The target is an RNA polymerase sigma factor of the sigma-70 family, or possibly one domain of it. Proteins of this family help bacterial RNA polymerase recognize promoters. The binder is a 65-residue minibinder. Every structure and outcome described here was computed, not measured, so "better" or "worse" binding always means a prediction, and whether any of these designs truly binds is unknown.

Target sequence: MKAESNEQALLKGLANNDTKAIDTIYKDNFGMIQAFILNNNGTYDDARDVFQEAMITLYEKAKSESFVLTCQIKTYIYSVCRRLWLKRLQQAGRYVLQSEAVDDLVPVEEDMDIHERRNAEFSIMERALNSLGEPCKSILEAYYLKKQDMNEIAASFGYTNADNAKNQKYKCLMRLKKLFFAQYNIGD

Starting design: MKITKKDFKNGLTYFEFFELVDEYFEDDDEKEEIYLKLLEAMLKKDPEKVVEIAIKYIEKKEKEK

Structure prediction before any mutation:
Amino acid sequence: MKAESNEQALLKGLANNDTKAIDTIYKDNFGMIQAFILNNNGTYDDARDVFQEAMITLYEKAKSESFVLTCQIKTYIYSVCRRLWLKRLQQAGRYVLQSEAVDDLVPVEEDMDIHERRNAEFSIMERALNSLGEPCKSILEAYYLKKQDMNEIAASFGYTNADNAKNQKYKCLMRLKKLFFAQYNIGD
Amino acid sequence: MKITKKDFKNGLTYFEFFELVDEYFEDDDEKEEIYLKLLEAMLKKDPEKVVEIAIKYIEKKEKEK
């Protein structure tokens, strides 16, 4: 029988309401959450409340015999706390998303699995690409999906030469990056 | 605390990872390189490649300590 990892022992203790395990998880992780909340328009009381809710969520999952935590506890807690806090900011009118797909950008469900959350973010990338419009969308598709080289792209899009086409592609990428990251710009 | 391959593959969304890259790396040119490679993988519709690239850069950074 393999020895349990420290993470698994803490999770098991949490599931059994072991005060020592609960205190250890709090001690190891609360500072990270406090820093995030304070840097994002929250108070110490907000950090405590959000952290406690994440602990309850983890506790309820840890009691399930089918639950297997496939990441570190700190990673799980951070992800849950971040989503809870962004949801609260959005409900309070303090969180402004700068994309046309605002209603799809912040998942509100704490129980969504990682694949569902990533699919939502990948859809945001697809919408950001569409929002670039032409010629940027077609340039990026030609290079990354159709595997055209920069000479072919220059000829197809009427650029003077390959170097000019490279510069245009780079500008398109930088605009795409800006659109993609604007979805989670907190408190600016 | 360290971000591991398991954490990124199973615990972080793409936005959460991009935020941590910004905190984890200081050099702007290095961050730009990482972001562009991640965007390339997403444009190619290859989410497993996004994870692979992210982990590769984190592991490289840890060796430099």

In its modelled pose, the starting binder lay across several helices of the target. Its first helix ran near target residues Gln72, Thr75 and Arg118. The second sat by Glu121 and reached a greasy patch around Phe180 and Phe181, while Glu19 formed a salt bridge with the target's Arg82. The third helix placed Leu36, Leu39, Met42 and Leu43 against a largely hydrophobic surface that included the target's Met125, Leu173, Met174 and Leu176. Near its edge, binder Glu32 paired with target Lys177.

Each variant below was made from the best design up to that point, called the template.

## Phe8Tyr

Phe8 sits in the binder's first helix. In the template, its backbone hydrogen-bonded to the target's Arg118, and its ring had no listed packing partner. The replacement kept the ring and added a hydroxyl.

This variant is expected to bind about as well as the template, which stayed unchanged. The binder shifted in the model, and Tyr8 now rested on the target's Leu86. Its backbone bond to Arg118 disappeared, as did Asp7's hydrogen bonds to Gln72. A plausible reading is that the new aromatic contact roughly offset the lost polar ones.

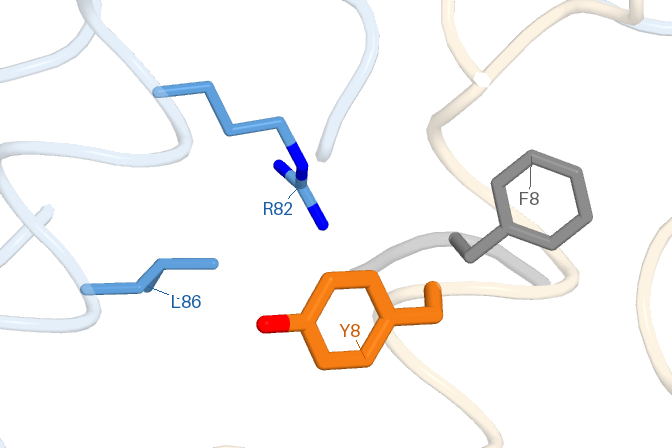
Phe8Tyr, with the old side chain in gray, the new one in orange and target residues Arg82 and Leu86 in blue. In every panel, a dashed line is a polar contact in that particular model; a bond that most other predictions lack is treated as absent in the text.

## Leu12Met and Leu43Tyr

Two leucines changed together. Leu12, in the loop after the first helix, touched the target's Thr75 and gave a backbone hydrogen bond to Arg118. Leu43, on the third helix, nestled among the target's Leu129, Tyr144 and Leu176. Methionine is a flexible, still greasy substitute; tyrosine is bulkier and carries a hydroxyl.

The pair underperformed the template in silico and was not carried forward. The model could not place the variant reliably, so it offers no new contacts to interpret. Tyrosine's extra size and polarity may have suited the greasy surroundings of position 43 poorly, but this variant cannot separate the two replacements.

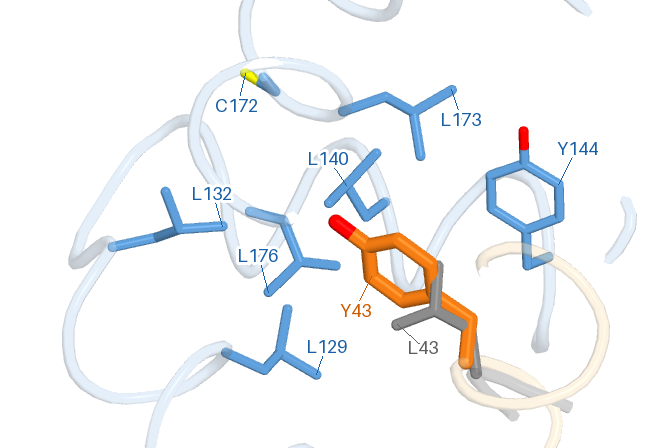
Leu43Tyr beside target residues Leu129, Leu132, Leu140, Tyr144, Cys172, Leu173 and Leu176.

## Met1Tyr and Lys2Gln

These replacements sit at the binder's very start. Met1 lay against the target's Lys74, and the backbone of Lys2 hydrogen-bonded to Gln72 and Lys74. Tyrosine brought an aromatic ring to position 1, while glutamine removed the positive charge at position 2.

No meaningful change in binding is predicted, and the template stood. Tyr1 still covered Lys74, but Gln2 held no lasting contact with the target. Elsewhere, binder Glu16 gained a salt bridge with the target's Arg83, while Asp7 lost a hydrogen bond to the backbone of Gln72. These gains and losses may have roughly cancelled out.

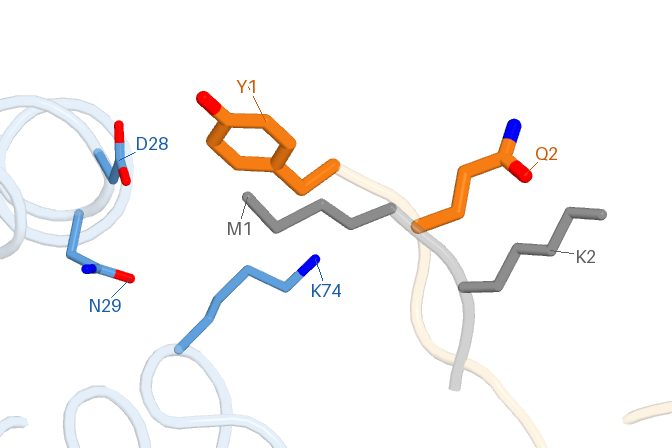
Met1Tyr and Lys2Gln, with target residues Asp28, Asn29 and Lys74.

## Pro47Ile

Pro47 is in the binder's fourth helix and had no steady contact with the target. Isoleucine is also hydrophobic, but it lacks proline's ring and can take part in ordinary helix hydrogen bonding.

This single replacement is predicted to bind more tightly, and Pro47Ile became part of the template. Ile47 now packed against the target's Arg118. With a shift in the pose, Met42 also reached Glu121 and Leu43 reached Met125, although several polar contacts near Gln72 and Lys74 were lost. The added hydrophobic contact from position 47 is one likely contributor.

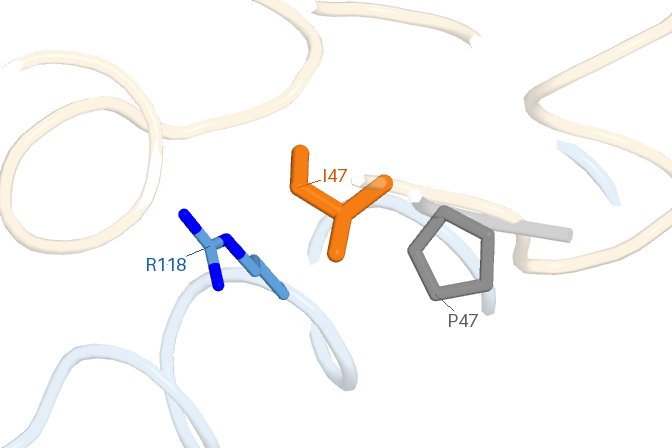
Pro47Ile, shown with target residue Arg118.

## Glu19Asn, Leu20Phe and Leu36Phe

This variant changed two neighbors on the second helix and one residue on the third. In the new template, Glu19 only grazed the target's Tyr184, Leu20 sat on Gln90, and Leu36 filled a space beside Tyr170, Leu173 and Met174. The replacements removed a charge at position 19 and put larger aromatic rings at 20 and 36.

The combination is expected to hurt binding badly, so the template was kept. Asn19 made only a glancing contact with Phe181, and Phe20 found no steady partner. Phe36 still met Tyr170 and Leu173 but lost Met174. The bulkier ring may fit less well at position 36, though the other two changes could share the blame.

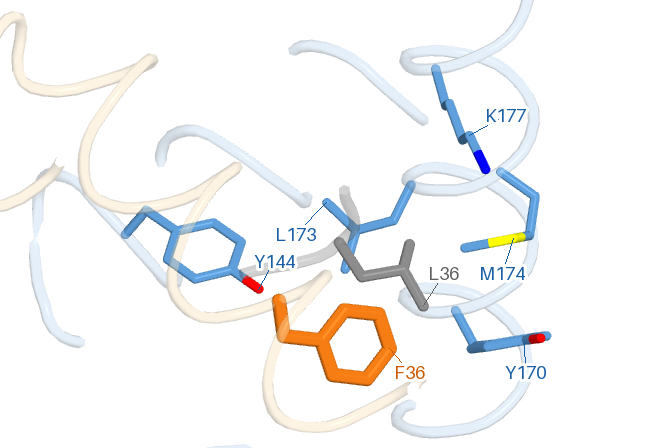
Leu36Phe, with target residues Tyr144, Tyr170, Leu173, Met174 and Lys177.

## Leu43Ile and Lys45Ile

Leu43 packed against the target's Met125, Tyr144 and Leu176. Lys45, in the loop that follows, lay on Phe122. Both became isoleucine: a subtle change of shape at position 43, and a swap of a long charged chain for a shorter greasy one at 45.

The result is predicted to be a far weaker binder, and neither replacement was retained. The variant had no trustworthy modelled placement, so its contacts cannot explain the drop. Isoleucine's branching close to the backbone may match the space at position 43 less well than leucine does, but the change at 45 is an equally open explanation.

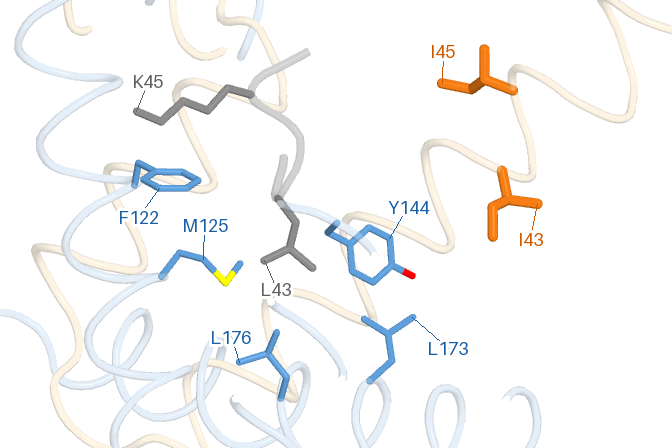
Leu43Ile and Lys45Ile near target residues Phe122, Met125, Tyr144, Leu173 and Leu176.

## Ile3Tyr and Glu40Trp

Ile3, near the binder's start, touched the target's Leu86. Glu40, on the third helix, hydrogen-bonded to Tyr144 and also packed against Tyr144 and Leu173. Tyrosine added size and a hydroxyl at position 3, while tryptophan replaced a charged side chain with a large aromatic one at 40.

In silico, this variant underperformed by a wide margin, leaving the template as it was. The binder settled into a different pose. Tyr3 merely skimmed Gln72, while Trp40 covered Leu140, Glu141, Tyr144 and Leu145. More aromatic surface at position 40 evidently did not rescue the design; its bulk may have helped displace the binder, though Ile3Tyr may have done so too.

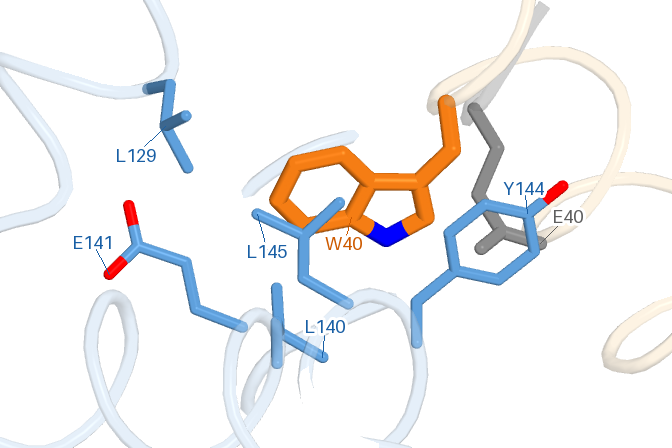
Glu40Trp, with target residues Leu129, Leu140, Glu141, Tyr144 and Leu145.

## Phe18Glu and Leu20Met

On the second helix, Phe18 packed against the target's Phe180 and Phe181, and Leu20 packed on Gln90. Glutamate put a negative charge where an aromatic ring had been, while methionine kept position 20 hydrophobic.

A much weaker binder is predicted, and both original residues remained in the template. No dependable pose emerged from which to read new contacts. A charged group is a poor match for two phenylalanines, which could explain much of the loss, but the pair alone does not prove it.

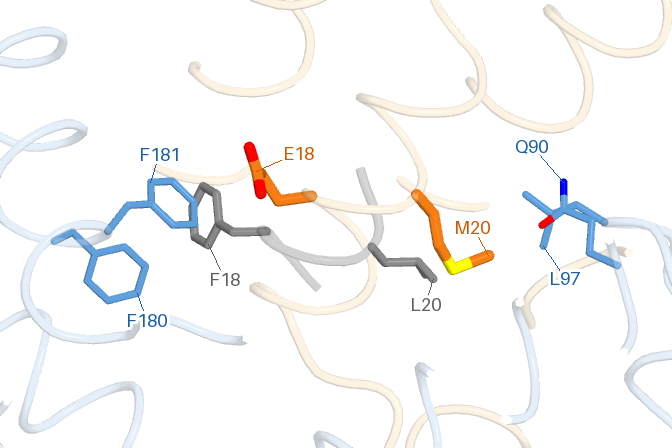
Phe18Glu and Leu20Met, with target residues Gln90, Leu97, Phe180 and Phe181.

## Ile3Val, Leu36Trp and Glu59Lys

Ile3 again began on the target's Leu86, and Leu36 among Tyr170, Leu173 and Met174. Glu59, on the fourth helix, had no steady target contact. Valine trimmed position 3 slightly, tryptophan greatly enlarged position 36, and lysine reversed the charge at 59.

This trio is expected to hurt binding severely, and none of it entered the template. The model again gave no reliable placement. Crowding by tryptophan at position 36 is a reasonable suspicion, in keeping with the earlier phenylalanine variant, but both times other replacements were present.

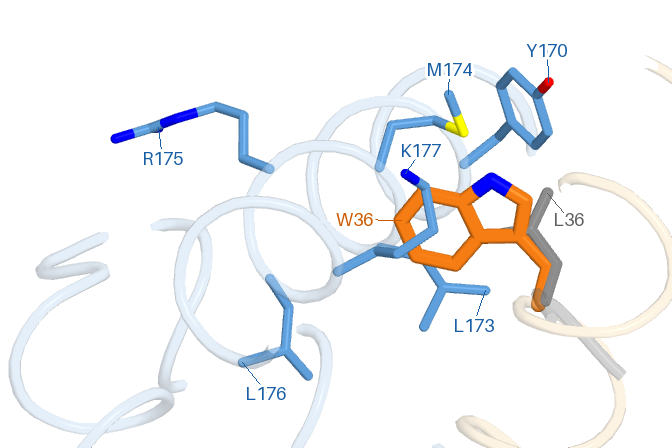
Leu36Trp, with target residues Tyr170, Leu173, Met174, Arg175, Leu176 and Lys177.

## Phe18Asp

Here Phe18 changed alone, from the same packing against the target's Phe180 and Phe181. Aspartate is much smaller than phenylalanine and negatively charged.

The variant is predicted to bind far more weakly, so Phe18 stayed. Its pose was too uncertain to supply new contacts. Because nothing else changed, the loss traces to this position: a small charged group probably cannot replace a ring beside two target phenylalanines.

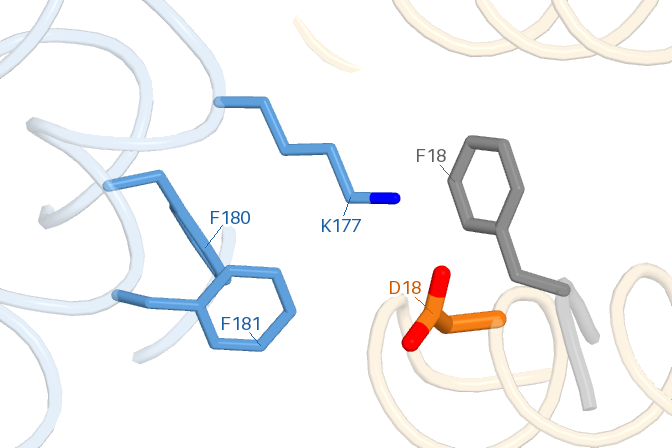
Phe18Asp, shown with target residues Lys177, Phe180 and Phe181.

## Tyr14Phe

Tyr14 opens the second helix. It packed against the target's Arg118 and Glu121, and its backbone hydrogen-bonded to Glu121. Phenylalanine keeps the ring and removes only the hydroxyl.

Small as the change was, it is expected to make a much weaker binder, and the template kept its tyrosine. Phe14 preserved the listed contacts and even added Phe122. The pose moved, however, costing Met42 its contact with Glu121 and Ile47 its contact with Arg118. Losing the polar hydroxyl may matter, but the contacts alone do not account for so large a drop.

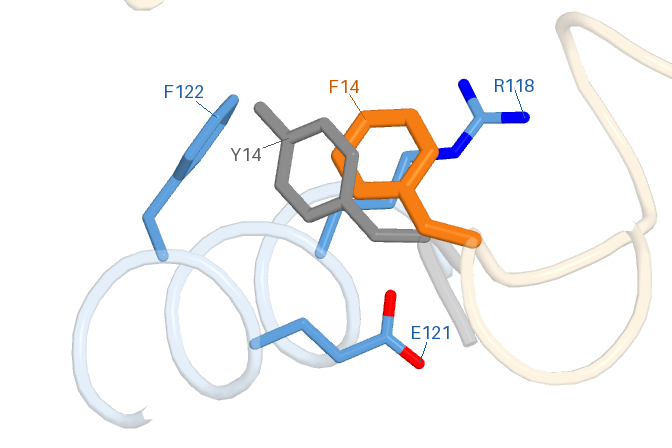
Tyr14Phe beside target residues Arg118, Glu121 and Phe122.

## Leu12Met

This variant tested methionine at position 12 by itself. In the current template, Leu12 packed on the target's Leu86, and its backbone hydrogen-bonded to Arg118.

The prediction was again a steep loss, and leucine remained. Met12 kept the backbone bond but no longer packed on Leu86, while Ile47 lost its hold on Arg118. Weaker hydrophobic contact is a likely part of the story, though it seems a modest cause for such a large effect.

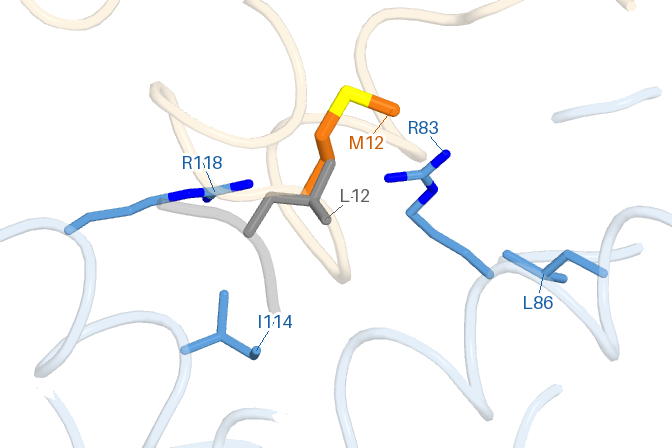
Leu12Met, with target residues Arg83, Leu86, Ile114 and Arg118.

## Ile3Phe, Leu12Phe and Phe15Ile

Three hydrophobic residues changed at once. Ile3 and Leu12 both touched the target's Leu86, and Leu12 also had its backbone bond to Arg118. Phe15, on the second helix, packed against Glu121, Ile124, Phe180 and Tyr184, with a backbone hydrogen bond to Glu121. The replacements enlarged positions 3 and 12 and slimmed down position 15.

Together they outperformed the template in silico, and all three were carried forward. Phe3 moved onto Lys74, and Phe12 met Thr75 and Tyr78 while keeping the bond to Arg118. Ile15 retained most of its predecessor's contacts, exchanging Ile124 for Ile186. The redistributed hydrophobic bulk may suit this surface better, but no single replacement can claim the gain.

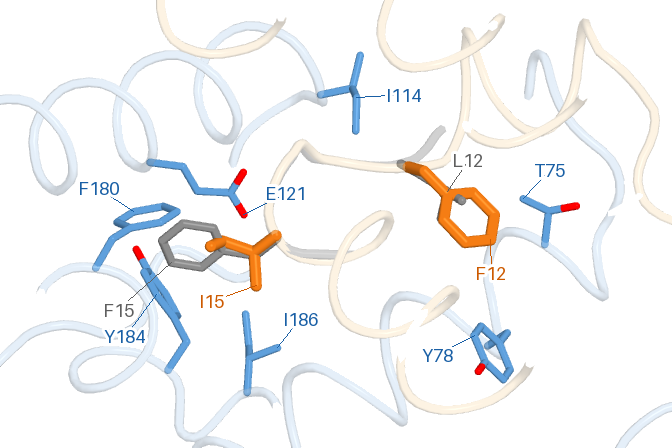
Leu12Phe and Phe15Ile, with target residues Thr75, Tyr78, Ile114, Glu121, Phe180, Tyr184 and Ile186.

## Met1Trp and Glu19Trp

Met1 touched the target's Met32 and Lys74. Glu19 packed against Arg82 and Ile186 and formed a salt bridge with Arg82. Both became tryptophan, exchanging a flexible chain and a charged one for large aromatic rings.

Predicted binding was essentially level, and the template did not change. Trp1 had no steady contact, while Trp19 held on to Ile186 but gave up the salt bridge. Extra hydrophobic surface at position 19 may have compensated for the lost charge pairing.

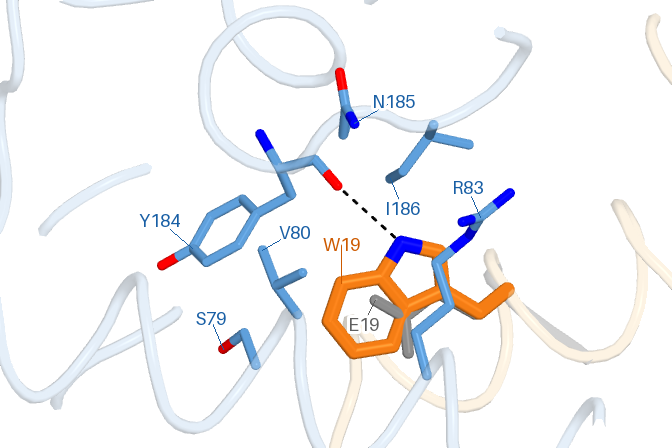
Glu19Trp, with target residues Ser79, Val80, Arg83, Tyr184, Asn185 and Ile186.

## Lys9Arg and Lys44Glu

Lys9, on the first helix, contacted the target's Arg118 through its backbone. Lys44, near the end of the third helix, packed against Tyr144. Arginine preserved the positive charge at position 9; glutamate reversed it at 44.

The pair is expected to help, and both replacements joined the template. Arg9 and Glu44 kept the same listed partners as the lysines they replaced. The visible differences lay elsewhere: Phe3 swung from Lys74 to Phe36 and Arg82, and the backbone of Lys2 bonded to Arg82. The direct contacts therefore do not show which replacement helped, or why.

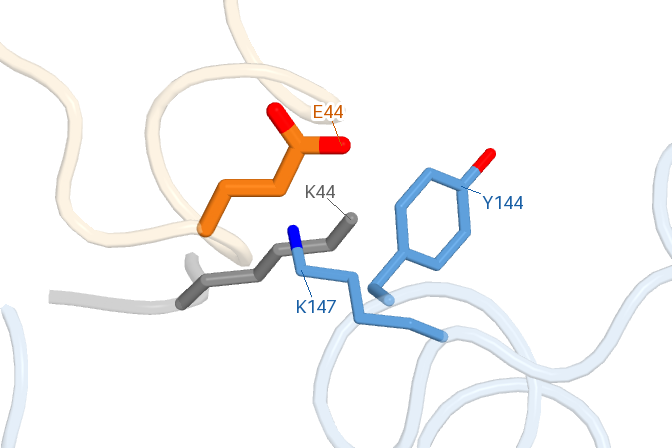
Lys44Glu, with target residues Tyr144 and Lys147.

## Ile15Gly

Ile15 packed against the target's Glu121, Phe180, Tyr184 and Ile186, and its backbone hydrogen-bonded to Glu121. Glycine removes the side chain entirely.

This replacement is predicted to weaken binding, so the template retained isoleucine. Gly15 kept only the backbone bond. Phe18 also lost Ile186, and Tyr35 lost Lys177. Since this was the only change, the missing hydrophobic side chain is the likeliest cause.

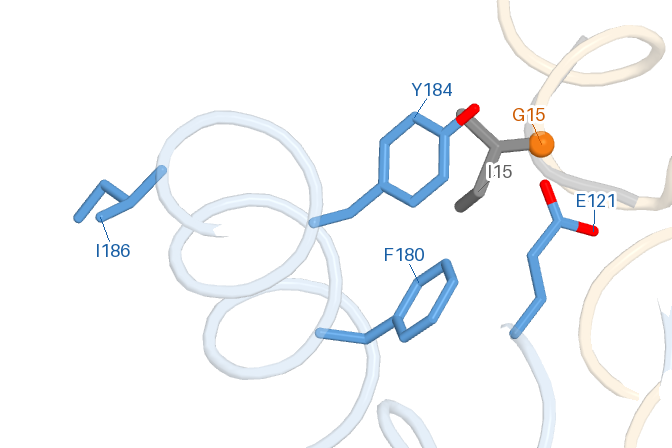
Ile15Gly, shown with target residues Glu121, Phe180, Tyr184 and Ile186.

## Asn10Gln, Gly11Lys and Lys45Leu

Asn10 lay against the target's Glu110 and shared a backbone-to-backbone hydrogen bond with Asp111. Gly11 used its backbone to bond with Lys87, and Lys45 packed on Phe122. The variant lengthened position 10, put a long charged chain at 11 and made position 45 hydrophobic.

It is expected to be a weaker binder than the template, which remained in place. Gln10 and Lys11 made only slight contacts, including with Arg118, and their earlier hydrogen bonds were gone. Leu45 still covered Phe122. Phe3 also lost Phe36 and Arg82. The lost polar contacts around positions 10 and 11 may have contributed, but the three effects cannot be separated.

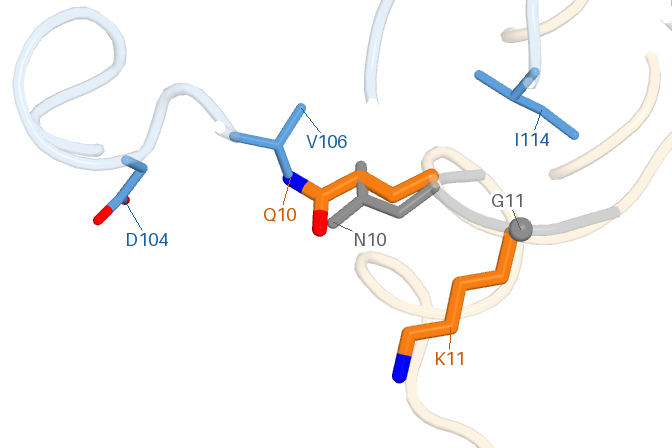
Asn10Gln and Gly11Lys, with target residues Asp104, Val106 and Ile114.

## The final design

The last template was the best design overall, and it is predicted to bind far more tightly than the starting one. It carries Ile3Phe, Lys9Arg, Leu12Phe, Phe15Ile, Lys44Glu and Pro47Ile.

Final design: MKFTKKDFRNGFTYIEFFELVDEYFEDDDEKEEIYLKLLEAMLEKDIEKVVEIAIKYIEKKEKEK

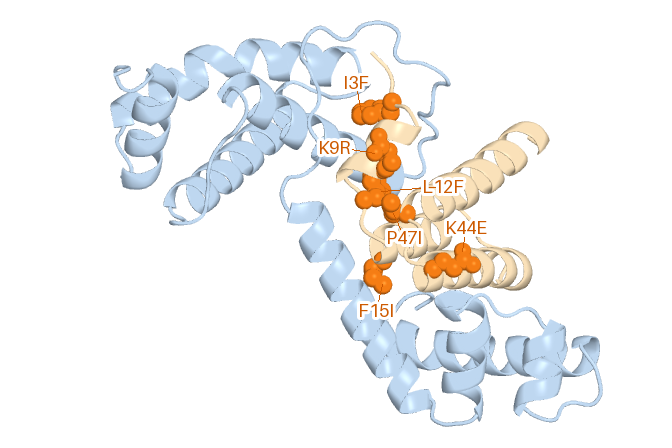
The whole final complex, with the target in pale blue, the binder in pale orange and side chains that differ from the start as orange spheres.

## What this target wants from a binder

The predictions favor a hydrophobic core flanked by well-placed polar contacts. Position 18 gives the clearest lesson: it wants an aromatic residue against the target's Phe180 and Phe181, and acidic replacements should be avoided. Position 15 needs a real hydrophobic side chain; isoleucine served well, while glycine did not. Position 14 favors tyrosine over phenylalanine, for reasons the contacts leave unclear.

At position 12, methionine was a poor choice. Phenylalanine belonged to a successful set and, in the final model, packs on the target's Leu86 and Lys87. Phenylalanine at position 3 came with that same set and ends up among Phe36, Trp85, Leu86 and Val96. Isoleucine at 47 is favored over proline.

On the third helix, leucine looks the safest choice at positions 36 and 43, since every variant that altered either one fared worse. Those variants all carried other changes, so this advice is tentative, as is keeping Glu40, which contacts Tyr144 and Lys169. Asn10 and Gly11 also seem best left alone, with the same caution.

Charge works best at the rim. In the final model, binder Asp7 pairs with target Arg82, Glu16 with Lys87 and Arg117, and Glu32 with Lys177. Positions 1 and 19 appear more forgiving, as changing both to tryptophan made little predicted difference. Overall, the predictions favor filling the greasy center with well-fitted hydrophobic side chains, placing acids beside the target's lysines and arginines, and keeping charge away from its phenylalanines.